# Nanobody mutations against a Geothrix heavy-metal-associated domain

The target is a heavy-metal-associated domain-containing protein from Geothrix, possibly one domain of it: MSSSITLSVPTMTCGHCVSTIRKALLGLGLAEARIDLKAKEVRIAAPASAVPGVLAALSAEGYPATTL

The starting binder is a nanobody, numbered sequentially along its chain: EVQLVESGGGLVQPGGSLRLSCAASGFTIKYANMAWFRQAPGKEREGVSGIPVLVRRTYYADSVKGRFTISSDNAKNTVYLQMNSLRPEDTAVYYCARGRPGVEASDDEADYAYWGKGTLVTVSS

Predicted starting complex, target first:
């Protein structure tokens, strides 16, 4: 069961950051993720059990995130 | 040295069941899009089922829905395809594939970078 989860990504500061984050999320199966550069937030629809893995994947790309 | 090794193919009667395994090495399947494709003699290779392992949003071709189930076991680094209610038209070589990094899961073989050698499934009347 998927739920809407919002992540805070404070290091997402530019359009290149957005592209990198989007590609990482696509490779995880999160094609419908919404990325808000201004708010530095990413909204995903994923099972709660997947969230630690998403955070780990973003951190590995240089974008540590926390759930809101 | 990414490797994908399929096993579990064989000869089975119509209505029977088989379970295919795809043992992966050289990467962890946890962060990958994994898929099964098949190619029947004289036909193009077609997507059967896929799983982005982390989020587990599975995909099935219409022809196999309700009969086939894809699953994964991160501890064994292995993807499975449980095939039930087999029909002669399921006869094919079945291939395991790993999606290209940063590419969405799909039924398009161009989106997959690594392939196993395949395992033959024959459903004999």
């Amino acid at each position: 069961m998927s739920s809407s989860i919002t992540l805070s990504v404070p290091t997402m500061t530019c359009g290149h950051c957005v592209s990198t984050i989007r590609k990482a999320l696509l490779g995880l199966g999160l094609a419908e993720a919404r990325i808000d550069l201004k708010a530095k937030e990413v909204r995903i629809a994923a099972p709660a059990s997947a969230v630690p893995g998403v955070l780990a994947a973003l951190s590995a790309e240089g974008y540590p995130a926390t759930t809101l | 040295e990414v490797q994908l090794v399929e096993s579990g193919g064989g000869l089975v009667q119509p209505g029977g069941s088989l379970r295919l395994s795809c043992a992966a090495s050289g990467f962890t399947i946890k962060y990958a899009n994994m898929a099964w494709f098949r190619q029947a003699p004289g036909k193009e290779r077609e997507g059967v089922s896929g799983i982005p392992v982390l989020v587990r949003r599975t995909y099935y071709a219409d022809s196999v829905k309700g009969r086939f189930t894809i699953s994964s076991d991160n501890a064994k680094n292995t993807v499975y395809l449980q095939m039930n209610s087999l029909r002669p038209e399921d006869t094919a070589v079945y291939y395991c594939a790993r999606g290209r990094p940063g590419v969405e899961a799909s039924d398009d073989e161009a989106d997959y970078a690594y392939w196993g050698k395949g395992t033959l499934v024959t459903v004999s009347s």

All structures and binding outcomes here are computed predictions, not assay measurements.

## The binding loops and the target's 26–31 stretch

The first variant combines Y31F and A105L. The binder's Y31, in CDR1, rests against target L28 and G53, while A105, in CDR3, makes no lasting contact. Together the mutations are predicted to boost binding, and the variant becomes the template. F31 keeps the same partners and L105 stays clear. A ring without a hydroxyl may suit this nonpolar patch, but the contacts do not explain the gain.

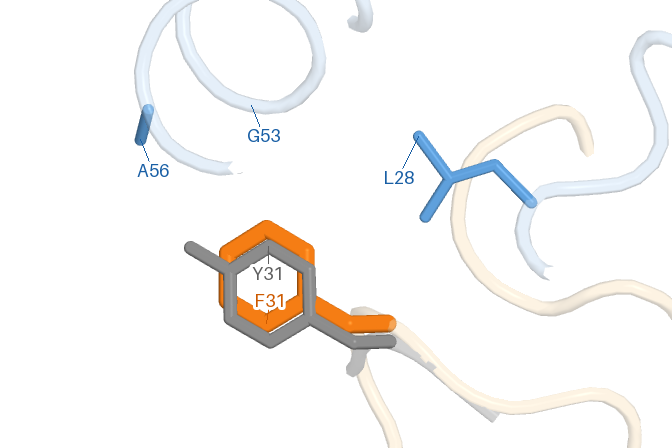
Y31F beside target L28, G53 and A56, with the old side chain gray, the new one orange and target residues blue. These views use one predicted model apiece and draw its polar contacts as dashes; the discussion ignores those that don't recur across predictions.

Next come K30R in CDR1 and R56G in CDR2, where neither original residue holds a steady contact. Predicted affinity improves, and both are carried forward. R30 grazes target G53 and G56 stays out of contact, which offers little explanation.

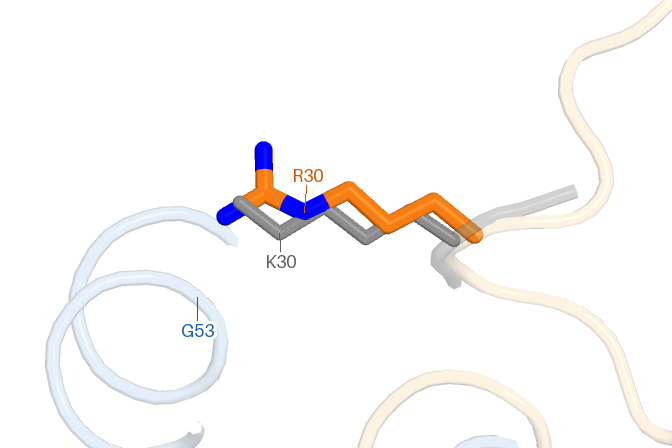
K30R beside target G53.

P52A changes a CDR2 proline lying against target G29, and E104R a CDR3 glutamate lying against target L26 and A31. Modelled association improves, making this the template. A52 only brushes target L28 and G29, and R104 brushes L26. However, binder N33, which began hydrogen-bonded to the target backbone at G27, now bonds to it at L26. Looser packing may let the loops settle differently.

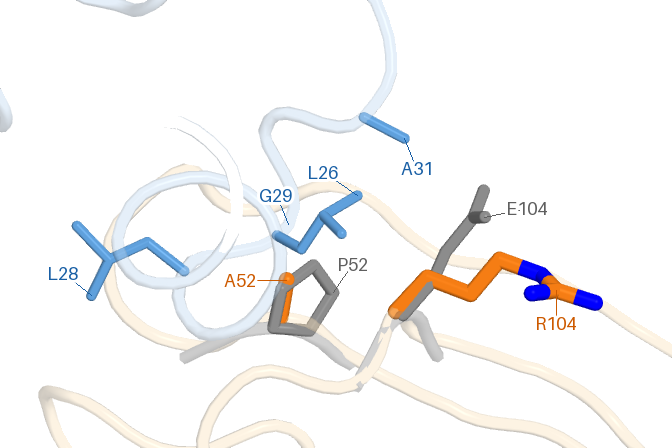
E104R and P52A with target L26, L28, G29 and A31.

L54I alters the CDR2 leucine nestled among target L28, A50, G53 and V54, while G102E replaces a CDR3 glycine that skims target K23, L26 and G27. The variant is predicted to be far less able to bind, and the template stays. No reliable pose emerges. Isoleucine branches nearer the backbone than leucine and may fit poorly, or glutamate may crowd the target helix.

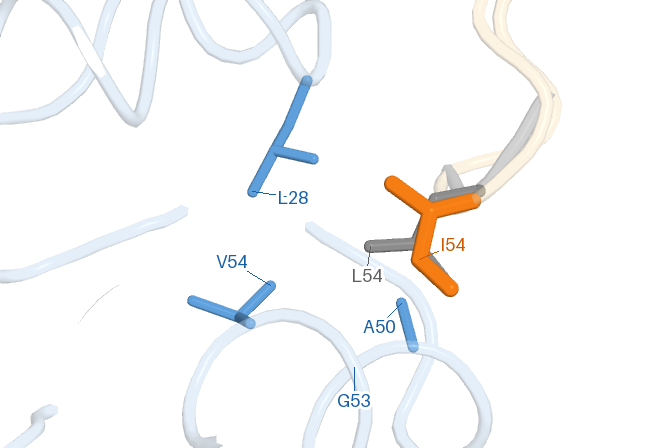
L54I among target L28, A50, G53 and V54.

## CDR3 and its neighbors near target K23 and L26

G102D changes the same glycine, and R104Y replaces the arginine brushing target L26. Swapped into the template, they impair predicted binding and are dropped. D102 meets target K23 but lies near the like-charged target E61, and Y104 spreads over target L26, G29 and A31. The hydrogen bonds from binder N33 to target L26 and binder R57 to target A45 disappear. The added packing apparently cannot offset those losses and the possible repulsion.

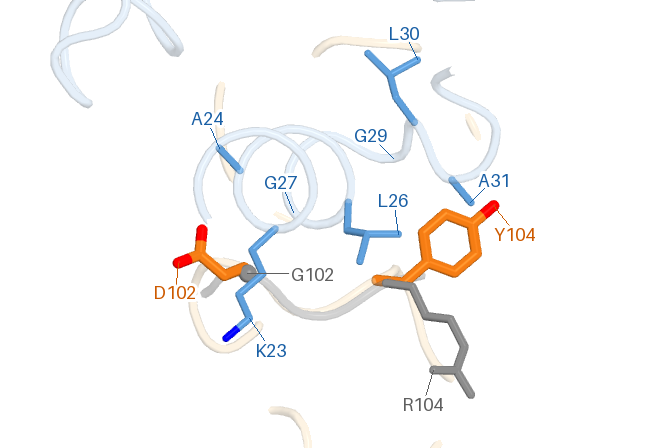
G102D and R104Y with target K23, L26, G27, G29 and A31.

G102D is then paired with R57P, which replaces a CDR2 arginine hydrogen-bonded to the target backbone at G29 and A45. Computed affinity is reduced, so neither is kept. P57 merely grazes G29, D102 again meets K23, and binder R104 presses closer to L26 while N33 loses its bond there. Proline has no hydrogen-bond donor, which probably contributes.

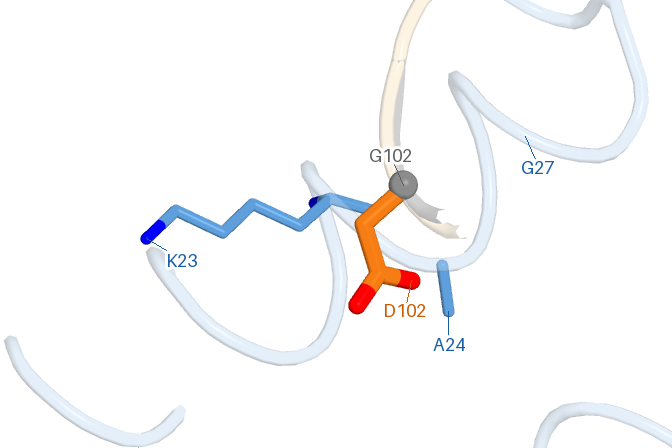
G102D beside target K23, A24 and G27.

F31G removes the ring covering target L28 and G53, and L105Y replaces a leucine that lightly touches target L26 in the current template. Modelled association deteriorates sharply, and the variant is set aside. Its pose is too uncertain to read. Uncovering the nonpolar patch is a plausible cause, though tyrosine could also disturb CDR3.

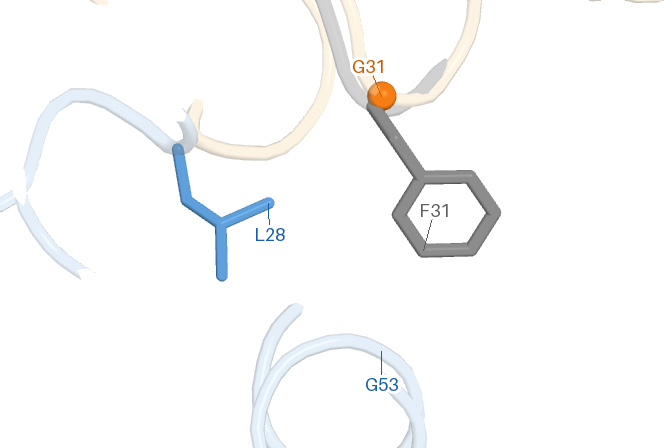
F31G beside target L28 and G53.

## CDR1 and CDR2 around target G27 and G29

N33D changes the asparagine bonded to the backbone of target L26, and A52P restores proline where alanine brushes target L28 and G29. The variant is expected to be much less able to bind and is discarded. It has no dependable pose. Aspartate lacks asparagine's amide donor and would face backbone oxygens with a negative charge, although the proline may share responsibility.

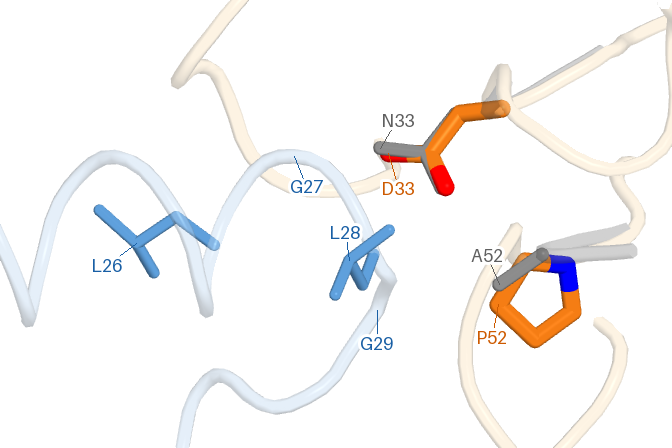
N33D and A52P, laid onto the earlier design's pose, with target L26, G27, L28 and G29.

A32Y enlarges a CDR1 alanine that just reaches target G27, and G102E again replaces the glycine skimming K23, L26 and G27. The pair is predicted to impair binding severely, leaving the template unchanged. The model cannot place this binder with confidence. Both mutations add bulk beside the same target helix, so crowding is a reasonable guess.

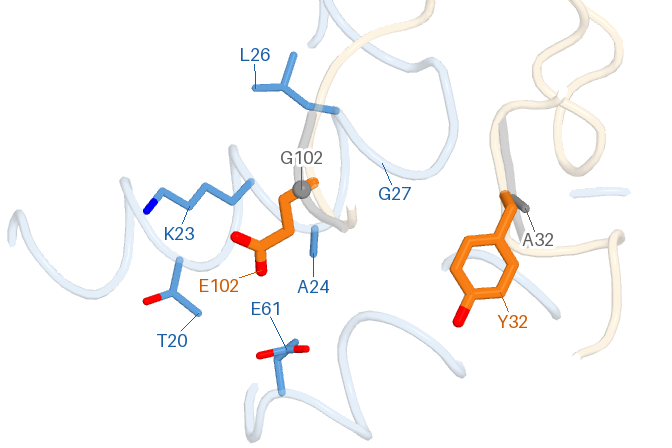
G102E and A32Y, laid onto the earlier design's pose, with target K23, L26, G27 and E61.

A52P returns with L105P, replacing light contacts with target L28 and G29 and with target L26, respectively. Predicted affinity falls steeply, and neither is retained. Both prolines sit against target G29, while the N33 bond to L26 and the R57 bond to A45 are lost. Earlier templates accommodated P52, so L105P, or the combination, may be shifting the loops.

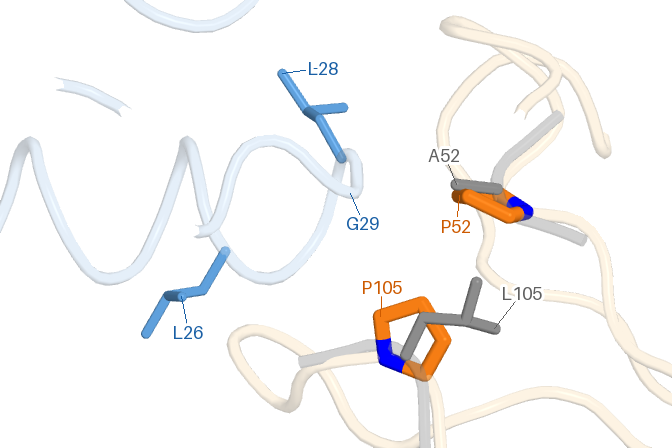
A52P and L105P with target L26, L28 and G29.

N33Y replaces the hydrogen-bonding asparagine, and L54F the leucine among target L28, A50, G53 and V54. Computed association worsens greatly, and the template stands. No trustworthy pose remains to inspect, but either ring could be too large for its site.

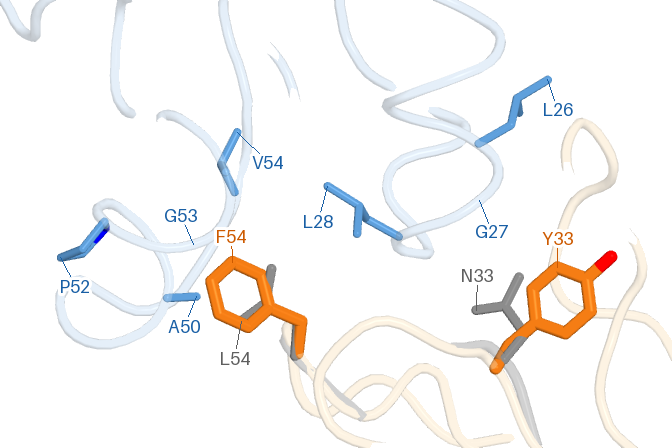
L54F and N33Y, laid onto the earlier design's pose, with target L26, G27, L28, A50, G53 and V54.

## The nonpolar surface around target L28

F31Y returns a hydroxyl to the ring on target L28 and G53, and R104Q replaces the arginine grazing target L26. The variant is predicted to be about as able to bind, and the template is retained. Y31 and Q104 keep their predecessors' contacts. Unless opposing effects cancel, neither the hydroxyl nor the charge at 104 matters much.

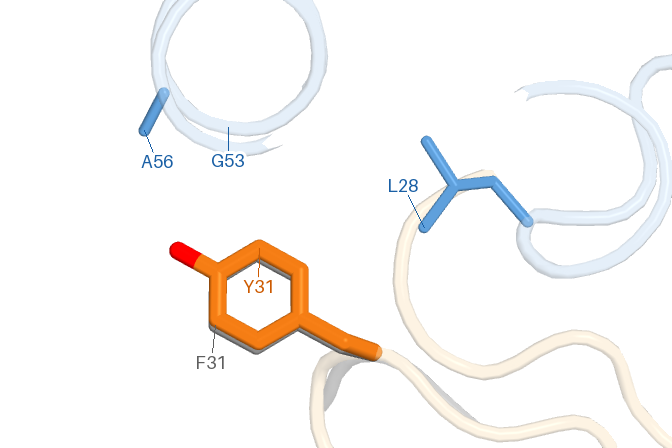
F31Y beside target L28, G53 and A56.

V55I lengthens a CDR2 valine resting on target G29 and L30, and L105R replaces the leucine just touching target L26. These mutations strongly impair modelled binding and are dropped. I55 keeps valine's partners, R105 makes no steady contact, and binder R104 gains contact with target A31. Again the N33 bond to L26 and the R57 bond to A45 vanish, suggesting a shift that either mutation could cause.

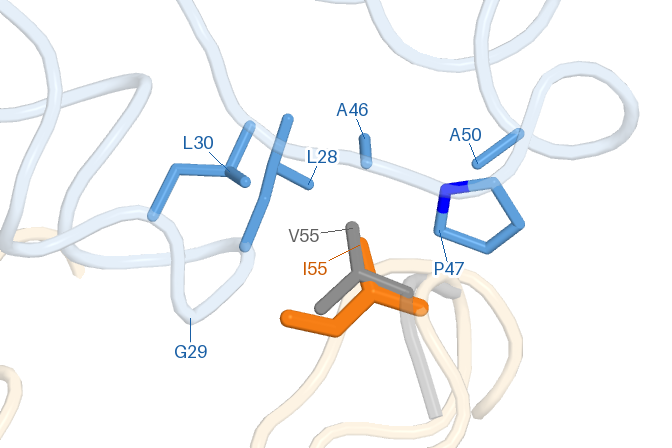
V55I with target L28, G29, L30, P47 and A50.

F31H changes the ring on target L28 and G53, while A52F enlarges the alanine beside target L28 and G29. Expected affinity is greatly reduced, so the template stays. The pose is unresolved. Histidine is more polar than phenylalanine, and a ring at 52 may simply lack room.

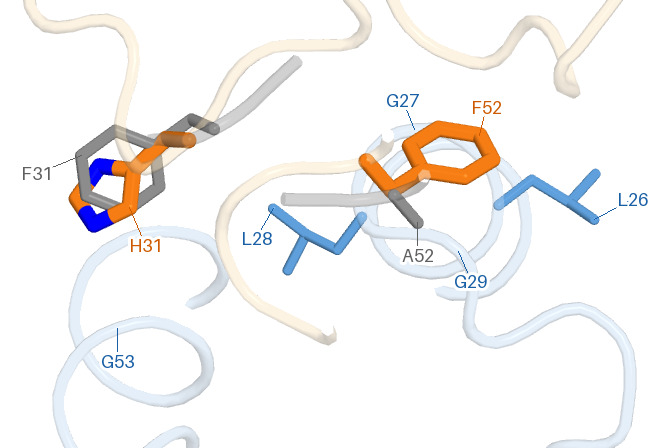
F31H and A52F with target L28, G29 and G53.

F31R replaces that same ring, alongside G102I at the glycine skimming target K23, L26 and G27. Predicted association deteriorates badly, and the variant is discarded. R31 reaches target L28 but not G53, and I102 meets K23. The N33 bond to L26 and the R57 bond to A45 are lost. Poorer coverage of the nonpolar patch and added bulk at 102 could both contribute.

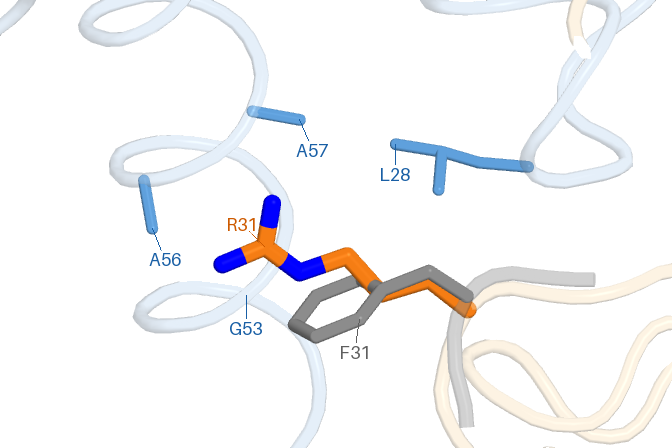
F31R beside target L28, G53, A56 and A57.

F31Y, at the ring on target L28 and G53, is now combined with N33L, at the asparagine bonded to target L26. The variant is predicted to be less able to bind and is not kept. Y31 preserves the ring's contacts, while L33 rests on target G27 and cannot hydrogen-bond through its side chain. Since F31Y seemed tolerated earlier, N33L is the likelier cause.

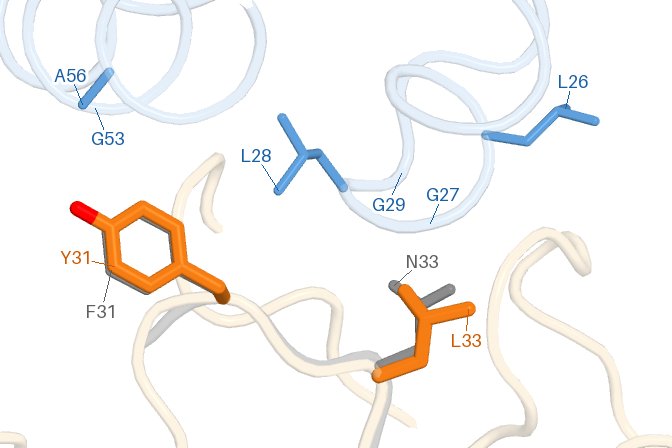
F31Y and N33L with target L26, G27, L28 and G53.

## The whole interface

The best design is the third variant, carrying K30R, Y31F, P52A, R56G, E104R and A105L. It has a confidently modelled interface and is predicted to bind far better than the starting nanobody.

Its sequence is: EVQLVESGGGLVQPGGSLRLSCAASGFTIRFANMAWFRQAPGKEREGVSGIAVLVGRTYYADSVKGRFTISSDNAKNTVYLQMNSLRPEDTAVYYCARGRPGVRLSDDEADYAYWGKGTLVTVSS

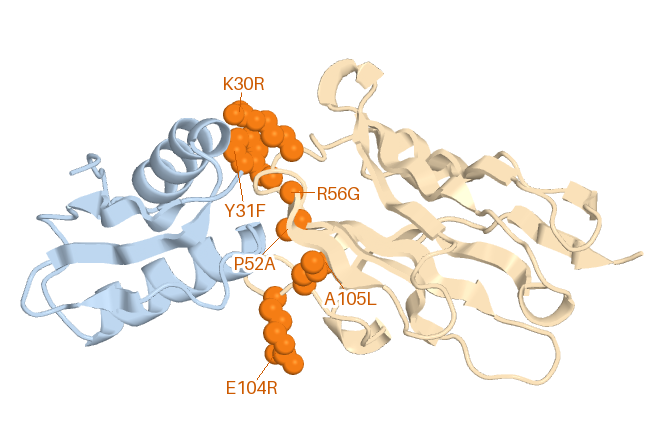
The final complex, with the target pale blue, the binder pale orange and side chains that differ from the start shown as orange spheres.

The predictions favor a binder that covers the target's nonpolar patch and hydrogen-bonds to the neighboring backbone. For packing, they favor phenylalanine or tyrosine at binder 31 over target L28 and G53, leucine at 54 among target L28, A50, G53 and V54, and valine at 55 on target G29 and L30. For hydrogen bonding, they favor asparagine at 33 toward target L26 and arginine at 57 toward target G29 and A45. Small residues appear to suit binder 32, 52 and 102, while 104 seems to accept arginine or glutamine.

The predictions disfavor losing the hydrophobic ring at 31, replacing the donors at 33 or 57, reshaping 54 or 55, adding bulk or negative charge at 102, and putting tyrosine, proline or arginine at 105. Because every mutation came paired with another, these preferences are inferences. The recurring lesson is that new contacts do not appear to make up for lost hydrogen bonds to the target backbone.